# Shaping a minibinder against a glutathione-dependent peroxiredoxin

Target, a glutathione-dependent peroxiredoxin from Rhodobacterales (possibly one domain of it): MTISVGDRLPQATFLTLGPDGPEEVTAERFFGAGRAVLIGMPGAFTGTCSSAHLPSVVAAMEQIRARGVDRVAVVTVNDPFVLDAWSRAHGAAEAGVTMLADADAAFTRAMGLVFSAPQRGLIDRSVRYAAIIDDGVVTELDVEQGRGTCDMTGGAAILAKL

Starting binder, a 92-residue minibinder: GKYGYQLAMMVYNYVKRNPDRGDKGSKEYKDFMEAFEKFYSGPDLAKHREAFFRAGRRYRRKLLRTDPEFRRFVRSDPDIREMLRDDPDFRR

Co-folded model of the target and the binder:
């Protein structure tokens, strides 16, 4: 079943990279109280994610924060080491974007938002989506229909919903 | 067009990542950054969307003509190349 507006986020444990290595962050801890932005992407260092999607979220962070939202997360099916390196390469951590590794795709699969393109080396990855989460519940959700676009899920589209 | 937002954000990303590039004295750069700011700071993002995309297209065309590093950046990415397939400034 694909996640819908009005659904509670599935329970999940993500990985982040702390000073002594990977650390766990649960979906309840990150998304369970207050308003948050959740953005799914196919993967760190991939084309559109690197050239447009992540930069658009970073560019929007000041305005997102001004609208009262401090918790903005990007979720990919990557390990936390690759995701941390990608975050630093694009200034995402400095901007306040939290990178959450769904390393075994369990969260992405529970969301019903998984795709694979084996010919491109992408197995069990997230489709491109953006959601607003209020107290653990999805209150806005946009899923890209095309592989190479982030019009509905980029920073500007997110701001328009806040 | 179809890729207006992605191409505008690609140009924005290029100039942020390359502080010494992009002909930042040019009218095209100044118009693009002004359009970016109106697009991102206004309460009605749809209002300024087309102006931002147009400014991005004009600046991208200038960079394709005048910035060899920008040309190399764009030509090295097959997805960007596909987005620009029919752009006369890119095909030259």
């Amino acid at each position: 079943m694909t996640i819908s507006v009005g659904d509670r986020l599935p329970q999940a444990t993500f990985l982040t990279l702390g000073p002594d290595g990977p650390e766990e962050v649960t979906a309840e801890r990150f998304f369970g109280a207050g308003r948050a932005v959740l953005i799914g992407m196919p993967g760190a260092f991939t084309g559109t994610c690197s050239s447009a999607h992540l930069p658009s979220v970073v560019a929007a962070m000041e305005q997102i924060r001004a609208r009262g939202v401090d918790r903005v997360a990007v979720v990919t099916v990557n390990d936390p080491f690759v995701l941390d390196a990608w975050s630093r390469a694009h200034g995402a951590a400095e901007a306040g974007v939290t990178m959450l590794a769904d390393a075994d795709a369990a969260f992405t699969r529970a969301m019903g938002l998984v795709f694979s393109a084996p010919q491109r080396g992408l197995i069990d990855r997230s489709v491109r989506y953006a959601a607003i989460i209020d107290d653990g519940v999805v209150t806005e959700l946009d899923v890209e229909q095309g592989r190479g676009t982030c019009d509905m899920t980029g920073g500007a589209a997110i701001l328009a919903k806040l | 067009g179809k890729y207006g937002y992605q191409l505008a954000m690609m140009v924005y990303n290029y100039v942020k990542r390359n502080p010494d590039r992009g002909d930042k004295g040019s009218k095209e750069y100044k118009d693009f950054m002004e359009a970016f700011e109106k697009f991102y700071s206004g309460p009605d993002l749809a209002k300024h969307r087309e102006a931002f995309f147009r400014a991005g297209r004009r600046y991208r065309r200038k960079l394709l003509r005048t910035d060899p590093e920008f040309r190399r950046f764009v030509r090295s990415d097959p997805d960007i190349r596909e987005m620009l397939r029919d752009d006369p400034d890119f095909r030259r």

The target site includes a helical stretch around Ser50–Ala60, a loop at Arg147–Gly154 and the helix beginning at Gly155. The starting binder meets it mainly through its first three helices. All structures and binding effects here are computed predictions, not experimental findings.

Every mutation is in the binder, and each variant is built on and compared with the current lead, the best design so far.

## Met9→Leu and Tyr40→Trp

True or false: Met9→Leu with Tyr40→Trp strengthens predicted binding.

Result: False; predicted binding gets weaker, and the starting design stays.

Met9 lies against the target's Ala52, Pro55 and Ser56. Tyr40 hydrogen-bonds to the target's Ser56 backbone and touches Ala59, Ala60 and Leu159. The variant has no reliable docked position, so its contacts are unknown. Branched leucine or bulky tryptophan may fit these surfaces poorly.

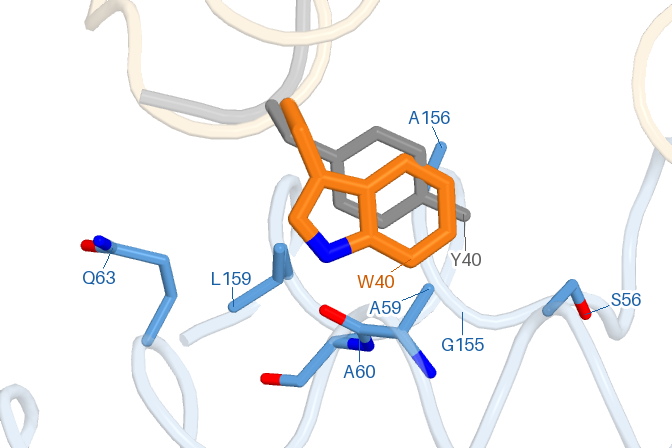
Tyr40→Trp near the target's Ser56, Ala59 and Leu159, with the old side chain gray, the new one orange and target residues blue. These views use one predicted model apiece and draw its polar contacts as dashes; the description keeps to bonds found in a majority of the models.

## Tyr5→Arg, Gly42→Ala and Leu45→Gln

Good or bad for predicted binding: Tyr5→Arg, Gly42→Ala and Leu45→Gln?

Result: Bad, so the mutations are dropped.

Tyr5, in helix 1, contacts the target's Ser56, Cys150 and Ala156 and hydrogen-bonds to the backbone of Gly155 and Ala156. Leu45, in helix 3, covers the target's Ala156 and Leu159, while Gly42 only grazes Arg67. The variant's placement is uncertain, but putting charged or polar groups at two packing positions is a plausible cost.

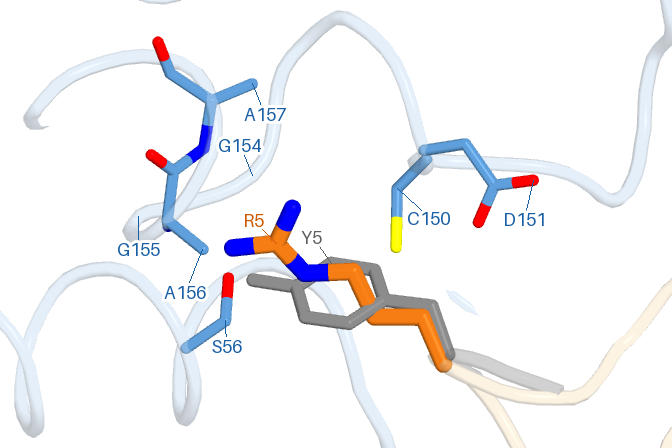
Tyr5→Arg beside the target's Ser56, Cys150 and Ala156.

## Lys2→Arg and Leu45→Tyr

Does the Lys2→Arg, Leu45→Tyr variant hold the target more tightly?

Result: Seemingly not; its predicted grip loosens, and the current lead stands.

Lys2 only brushes the target's Asp151, and arginine keeps its charge. Suspicion therefore falls on tyrosine, which may be too large for Leu45's place against the target's Ala156 and Leu159. No dependable pose is available to check this.

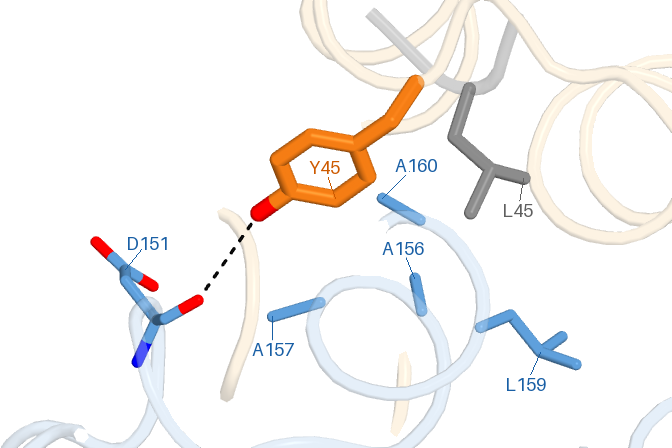
Leu45→Tyr near the target's Ala156, Leu159 and Ala160.

## Met9→Arg, Tyr40→Met and Asp79→Asn

True or false: the Met9→Arg, Tyr40→Met, Asp79→Asn variant is predicted to bind less tightly than the current lead.

Result: True, so it is set aside.

Arginine brings charge to Met9's largely nonpolar patch, methionine removes Tyr40's ring and hydroxyl, and neutral asparagine cannot keep Asp79's salt bridge with the target's Arg120. Any of these could explain why the variant finds no clear pose.

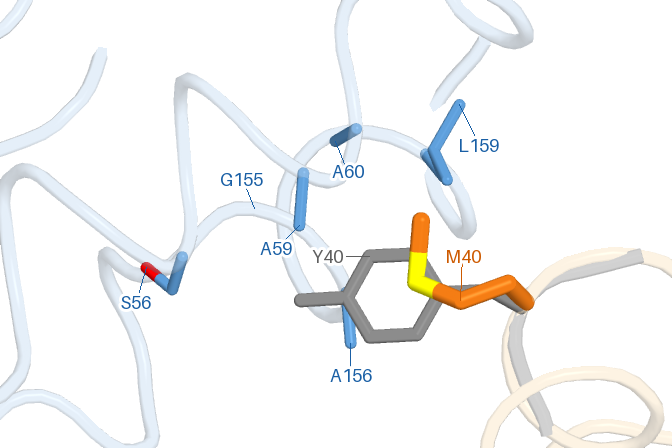
Tyr40→Met by the target's Ser56, Ala59 and Ala60.

## Tyr40→Phe, Glu50→Pro and Met83→Glu

In your view, are Tyr40→Phe, Glu50→Pro and Met83→Glu together a gain or a loss?

Result: Seemingly a loss in predicted binding; none is kept.

Phenylalanine lacks Tyr40's hydroxyl. The binder's Glu50 has no steady target contact, but proline there could disrupt helix 3, and Met83 only skims the target's Gly148. With the docking unresolved, the cause remains open.

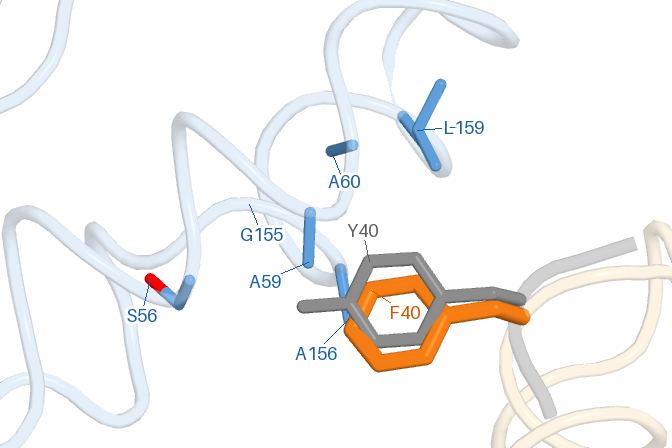
Tyr40→Phe near the target's Ser56, Ala59 and Leu159.

## Arg17→Pro, Leu45→Phe and Arg49→Lys

True or false: Arg17→Pro, Leu45→Phe and Arg49→Lys strengthen predicted binding.

Result: False; it weakens, and the current lead is unchanged.

Arg17 just reaches the target's His90, and Arg49 makes no lasting contact. Proline may distort helix 1, or phenylalanine may crowd the target's Ala156 and Leu159. The variant cannot be placed with confidence, so both remain guesses.

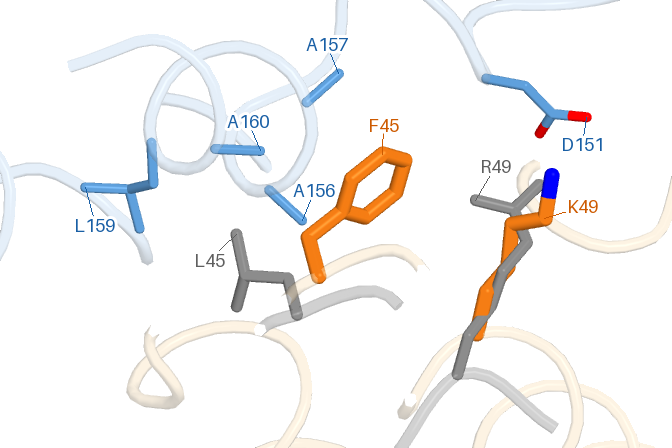
Leu45→Phe and Arg49→Lys, with the target's Asp151, Ala156 and Leu159.

## Tyr5→Phe and Arg17→Gln

Good or bad for predicted binding: Tyr5→Phe with Arg17→Gln?

Result: Good. This variant becomes the current lead.

Phe5 gives up tyrosine's backbone hydrogen bonds but keeps its packing on the target's Ser56, Cys150 and Ala156, and adds Asp151 and Gly154. A ring without a hydroxyl may settle better against this loop. Gln17 trades a glancing contact with the target's His90 for a hydrogen bond to the Ala89 backbone, so either mutation could contribute.

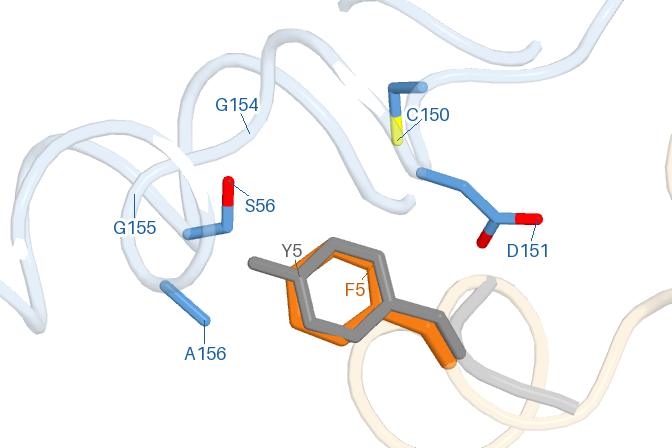
Tyr5→Phe among the target's Ser56, Cys150, Asp151 and Gly154.

## Phe5→Tyr, Asn13→Asp and Tyr40→Phe

Does the Phe5→Tyr, Asn13→Asp, Tyr40→Phe variant hold the target more tightly?

Result: Seemingly not; its predicted grip loosens sharply, and it is discarded.

The hydroxyl returns to position 5 and leaves position 40, while Asn13, which rests on the target's Pro55, becomes charged. No trustworthy pose emerges. Burying aspartate could be costly, as could disturbing the ring's fit at position 5.

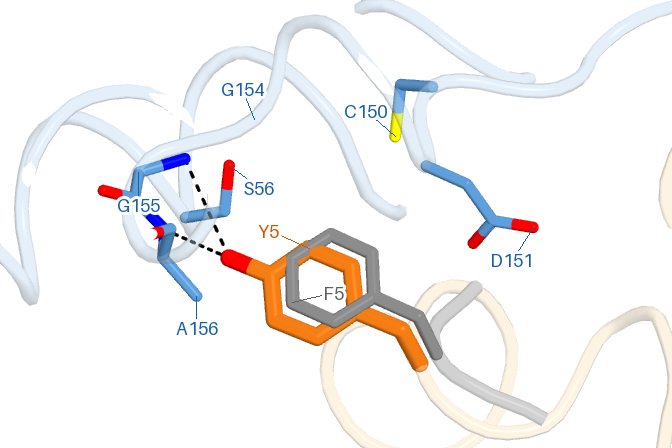
Phe5→Tyr beside the target's Cys150, Asp151 and Gly154.

## Gly22→Ala, Tyr40→Phe and Phe53→Tyr

True or false: the Gly22→Ala, Tyr40→Phe, Phe53→Tyr variant is predicted to bind less tightly than the current lead.

Result: False; it is predicted to bind more tightly and takes over as the current lead.

Phe40 stays on the target's Ala59 and Ala60, whose methyl groups suit a nonpolar ring, but loses the Ser56 hydrogen bond and the Leu159 contact. Positions 22 and 53 have no steady target contact before or after.

Elsewhere, Gln6 gains hydrogen bonds to the target backbone at Gly148 and Cys150, and Asn13 gains one at Ser50, while Phe5 leaves Gly154. The binder may have reseated slightly. Tyr40→Phe also appears in two weaker variants, so its companions evidently matter.

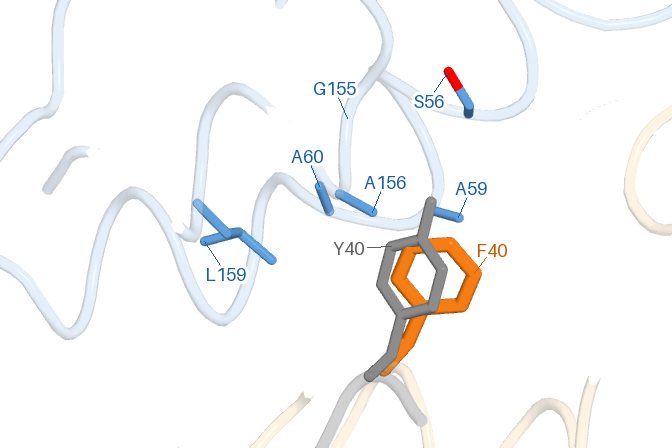
Tyr40→Phe with the target's Ser56, Ala59 and Ala60.

## Phe5→Tyr, Asn13→Tyr and Pro43→Asp

Would you call Phe5→Tyr, Asn13→Tyr and Pro43→Asp a gain or a loss?

Result: Seemingly a large loss in predicted binding, so the current lead holds.

In the current lead, Phe5 contacts the target's Ser56 and Ala156, and Pro43's backbone bonds to Arg67. Asn13 bonds to the target's Ser50 backbone beside Ser51 and Pro55, where tyrosine may be too big. The variant's pose is unsettled, and the effect of restoring Tyr5 again cannot be separated out.

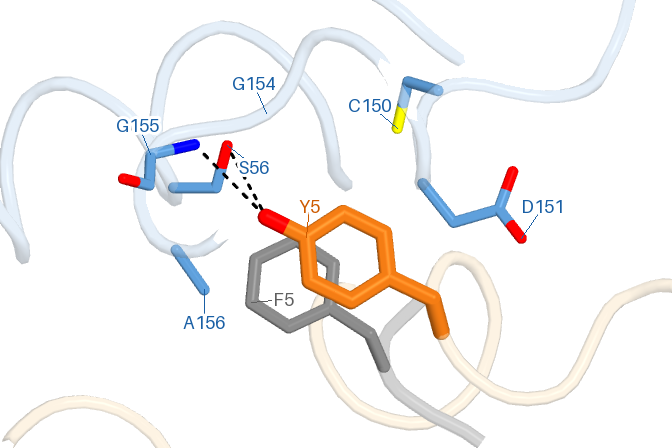
Phe5→Tyr near the target's Ser56, Cys150 and Ala156.

## Phe5→Met and Pro43→Leu

True or false: Phe5→Met with Pro43→Leu strengthens predicted binding.

Result: False; it gets much weaker, and neither mutation is kept.

Methionine is nonpolar but may not replace a flat ring against the target's Ser56 and Ala156. Leucine could also loosen the binder loop that bonds to the target's Arg67. The modelled complex is too uncertain to distinguish these ideas.

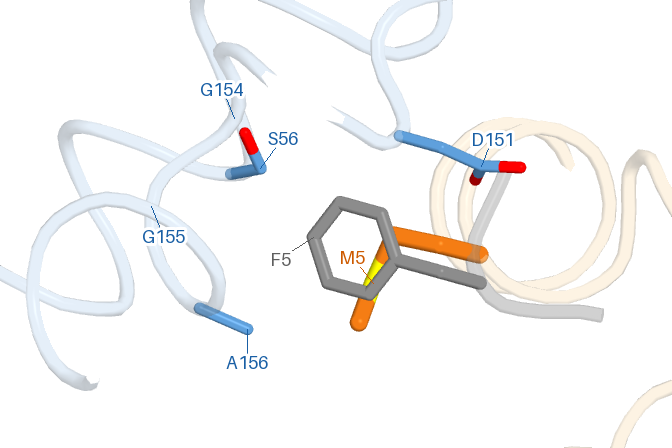
Phe5→Met beside the target's Ser56, Gly154 and Ala156.

## Gln6→Met and Phe40→Ala

Good or bad for predicted binding: Gln6→Met with Phe40→Ala?

Result: Very bad; the current lead stays.

Gln6 lies along the target's Thr149 and Cys150 and bonds to that loop's backbone, which methionine's side chain cannot do in the same way. Alanine removes the ring covering the target's Ala59 and Ala60. Losing both anchors may explain the lack of a convincing pose.

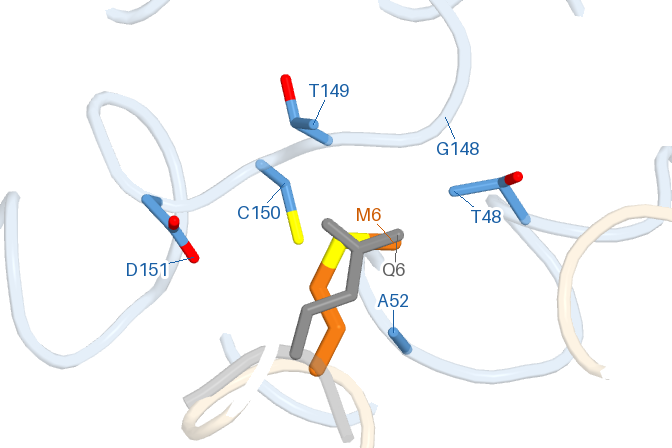
Gln6→Met by the target's Gly148, Thr149 and Cys150.

## Phe36→Lys, Ser41→Pro and Pro43→Lys

Does the Phe36→Lys, Ser41→Pro, Pro43→Lys variant hold the target more tightly?

Result: Seemingly yes; predicted binding improves, making it the current lead.

Ser41's backbone bonds to the target's Gln63, whereas Pro41's bonds to Arg67, taking over from position 43, where lysine has no steady contact. Moving the proline may reshape this loop favorably. Lys36 retains little of Phe36's contact with the target's Ala59, but Tyr12 now packs there.

Phe5 gains the target's Asp151 and Gly154 and loses Ala156, while Gln6 loses both backbone hydrogen bonds. These mixed changes do not single out a cause.

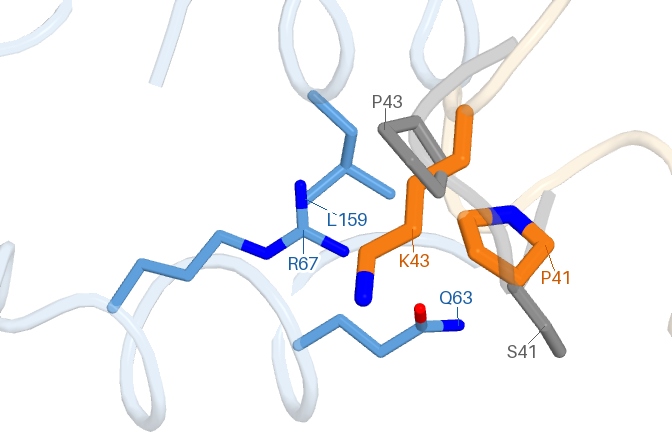
Ser41→Pro and Pro43→Lys near the target's Gln63 and Arg67.

## Phe5→His, Asn13→Gly and Gln17→His

True or false: the Phe5→His, Asn13→Gly, Gln17→His variant is predicted to bind less tightly than the current lead.

Result: True, and by a wide margin, so it is dropped.

Histidine puts a smaller, polar ring where Phe5 meets the target's Ser56 and Cys150 loop. Glycine removes the side chain that meets the target's Ser50 and Pro55, and may destabilize helix 1. Gln17 by now only grazes the target's Ala89 and His90, making it a less likely cause. The variant's own contacts cannot be read reliably.

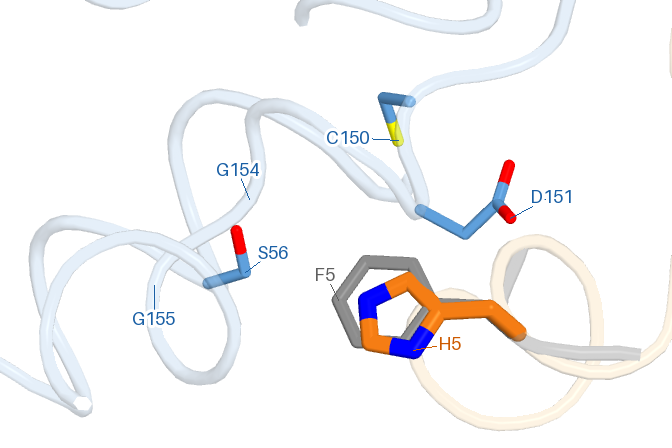
Phe5→His among the target's Ser56, Cys150 and Asp151.

## Tyr3→Phe, Met10→Ile and Phe53's replacement, Tyr53→Trp

Do you judge Tyr3→Phe, Met10→Ile and Tyr53→Trp a gain or a loss?

Result: Seemingly a loss in predicted binding; the current lead remains.

Phe3 keeps Tyr3's contact with the target's Thr149. Ile10 still touches the target's Ser51 but lacks Met10's backbone-to-backbone hydrogen bond to it. Trp53 loses a faint contact with the target's Asp151, and Gln6 comes off Ala52. Beta-branched isoleucine may shift how helix 1 sits.

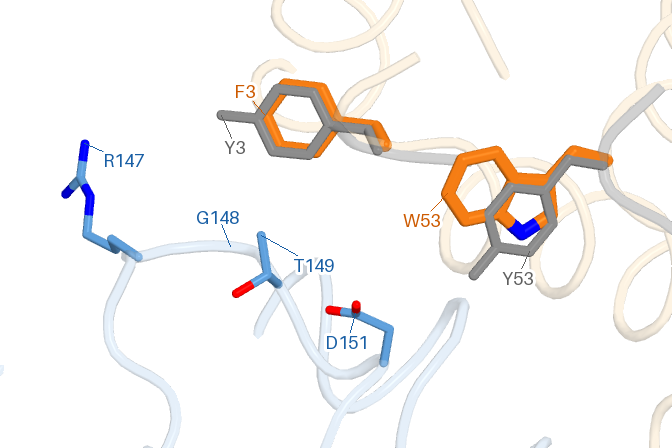
Tyr3→Phe and Tyr53→Trp, with the target's Thr149 and Asp151.

## The final design

The best design carries Tyr5→Phe, Arg17→Gln, Gly22→Ala, Phe36→Lys, Tyr40→Phe, Ser41→Pro, Pro43→Lys and Phe53→Tyr. It is predicted to bind far better than the start, with a confidently modelled interface.

Final binder: GKYGFQLAMMVYNYVKQNPDRADKGSKEYKDFMEAKEKFFPGKDLAKHREAFYRAGRRYRRKLLRTDPEFRRFVRSDPDIREMLRDDPDFRR

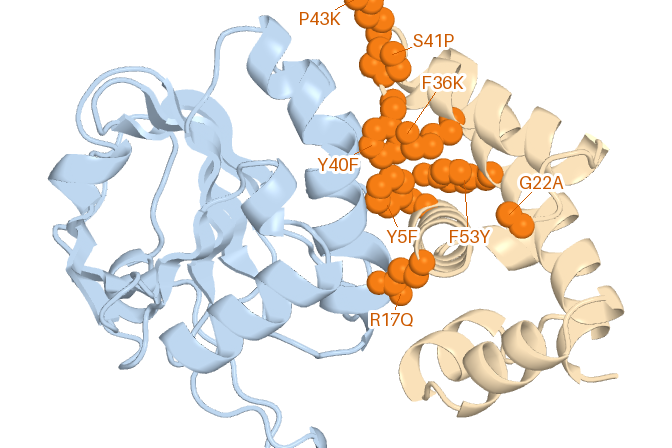
The whole final complex, target pale blue and binder pale orange, with side chains that differ from the start as orange spheres.

## What this target wants from a binder

No mutation is tested alone, so these preferences are inferences. The predictions favor phenylalanine at binder position 5, against the target's Ser56 and Cys150 loop, and at position 40, over Ser56, Ala59, Ala60, Gly155 and Ala156.

Along helix 1, they favor flexible methionines at 9 and 10 and neutral amides at 6 and 13, with Asn13 bonding to the target's Ser50 backbone. The binder's Tyr12 covers the target's Ala59, Phe39 and Leu45 cover Ala156, Pro41's backbone meets Arg67, and Asp79 pairs with Arg120.

The predictions disfavor variants with polar or non-aromatic replacements for Phe5, charge at 9 or 13, a non-aromatic residue or tryptophan at 40, an aromatic or polar residue at 45, or proline within the binder's helices.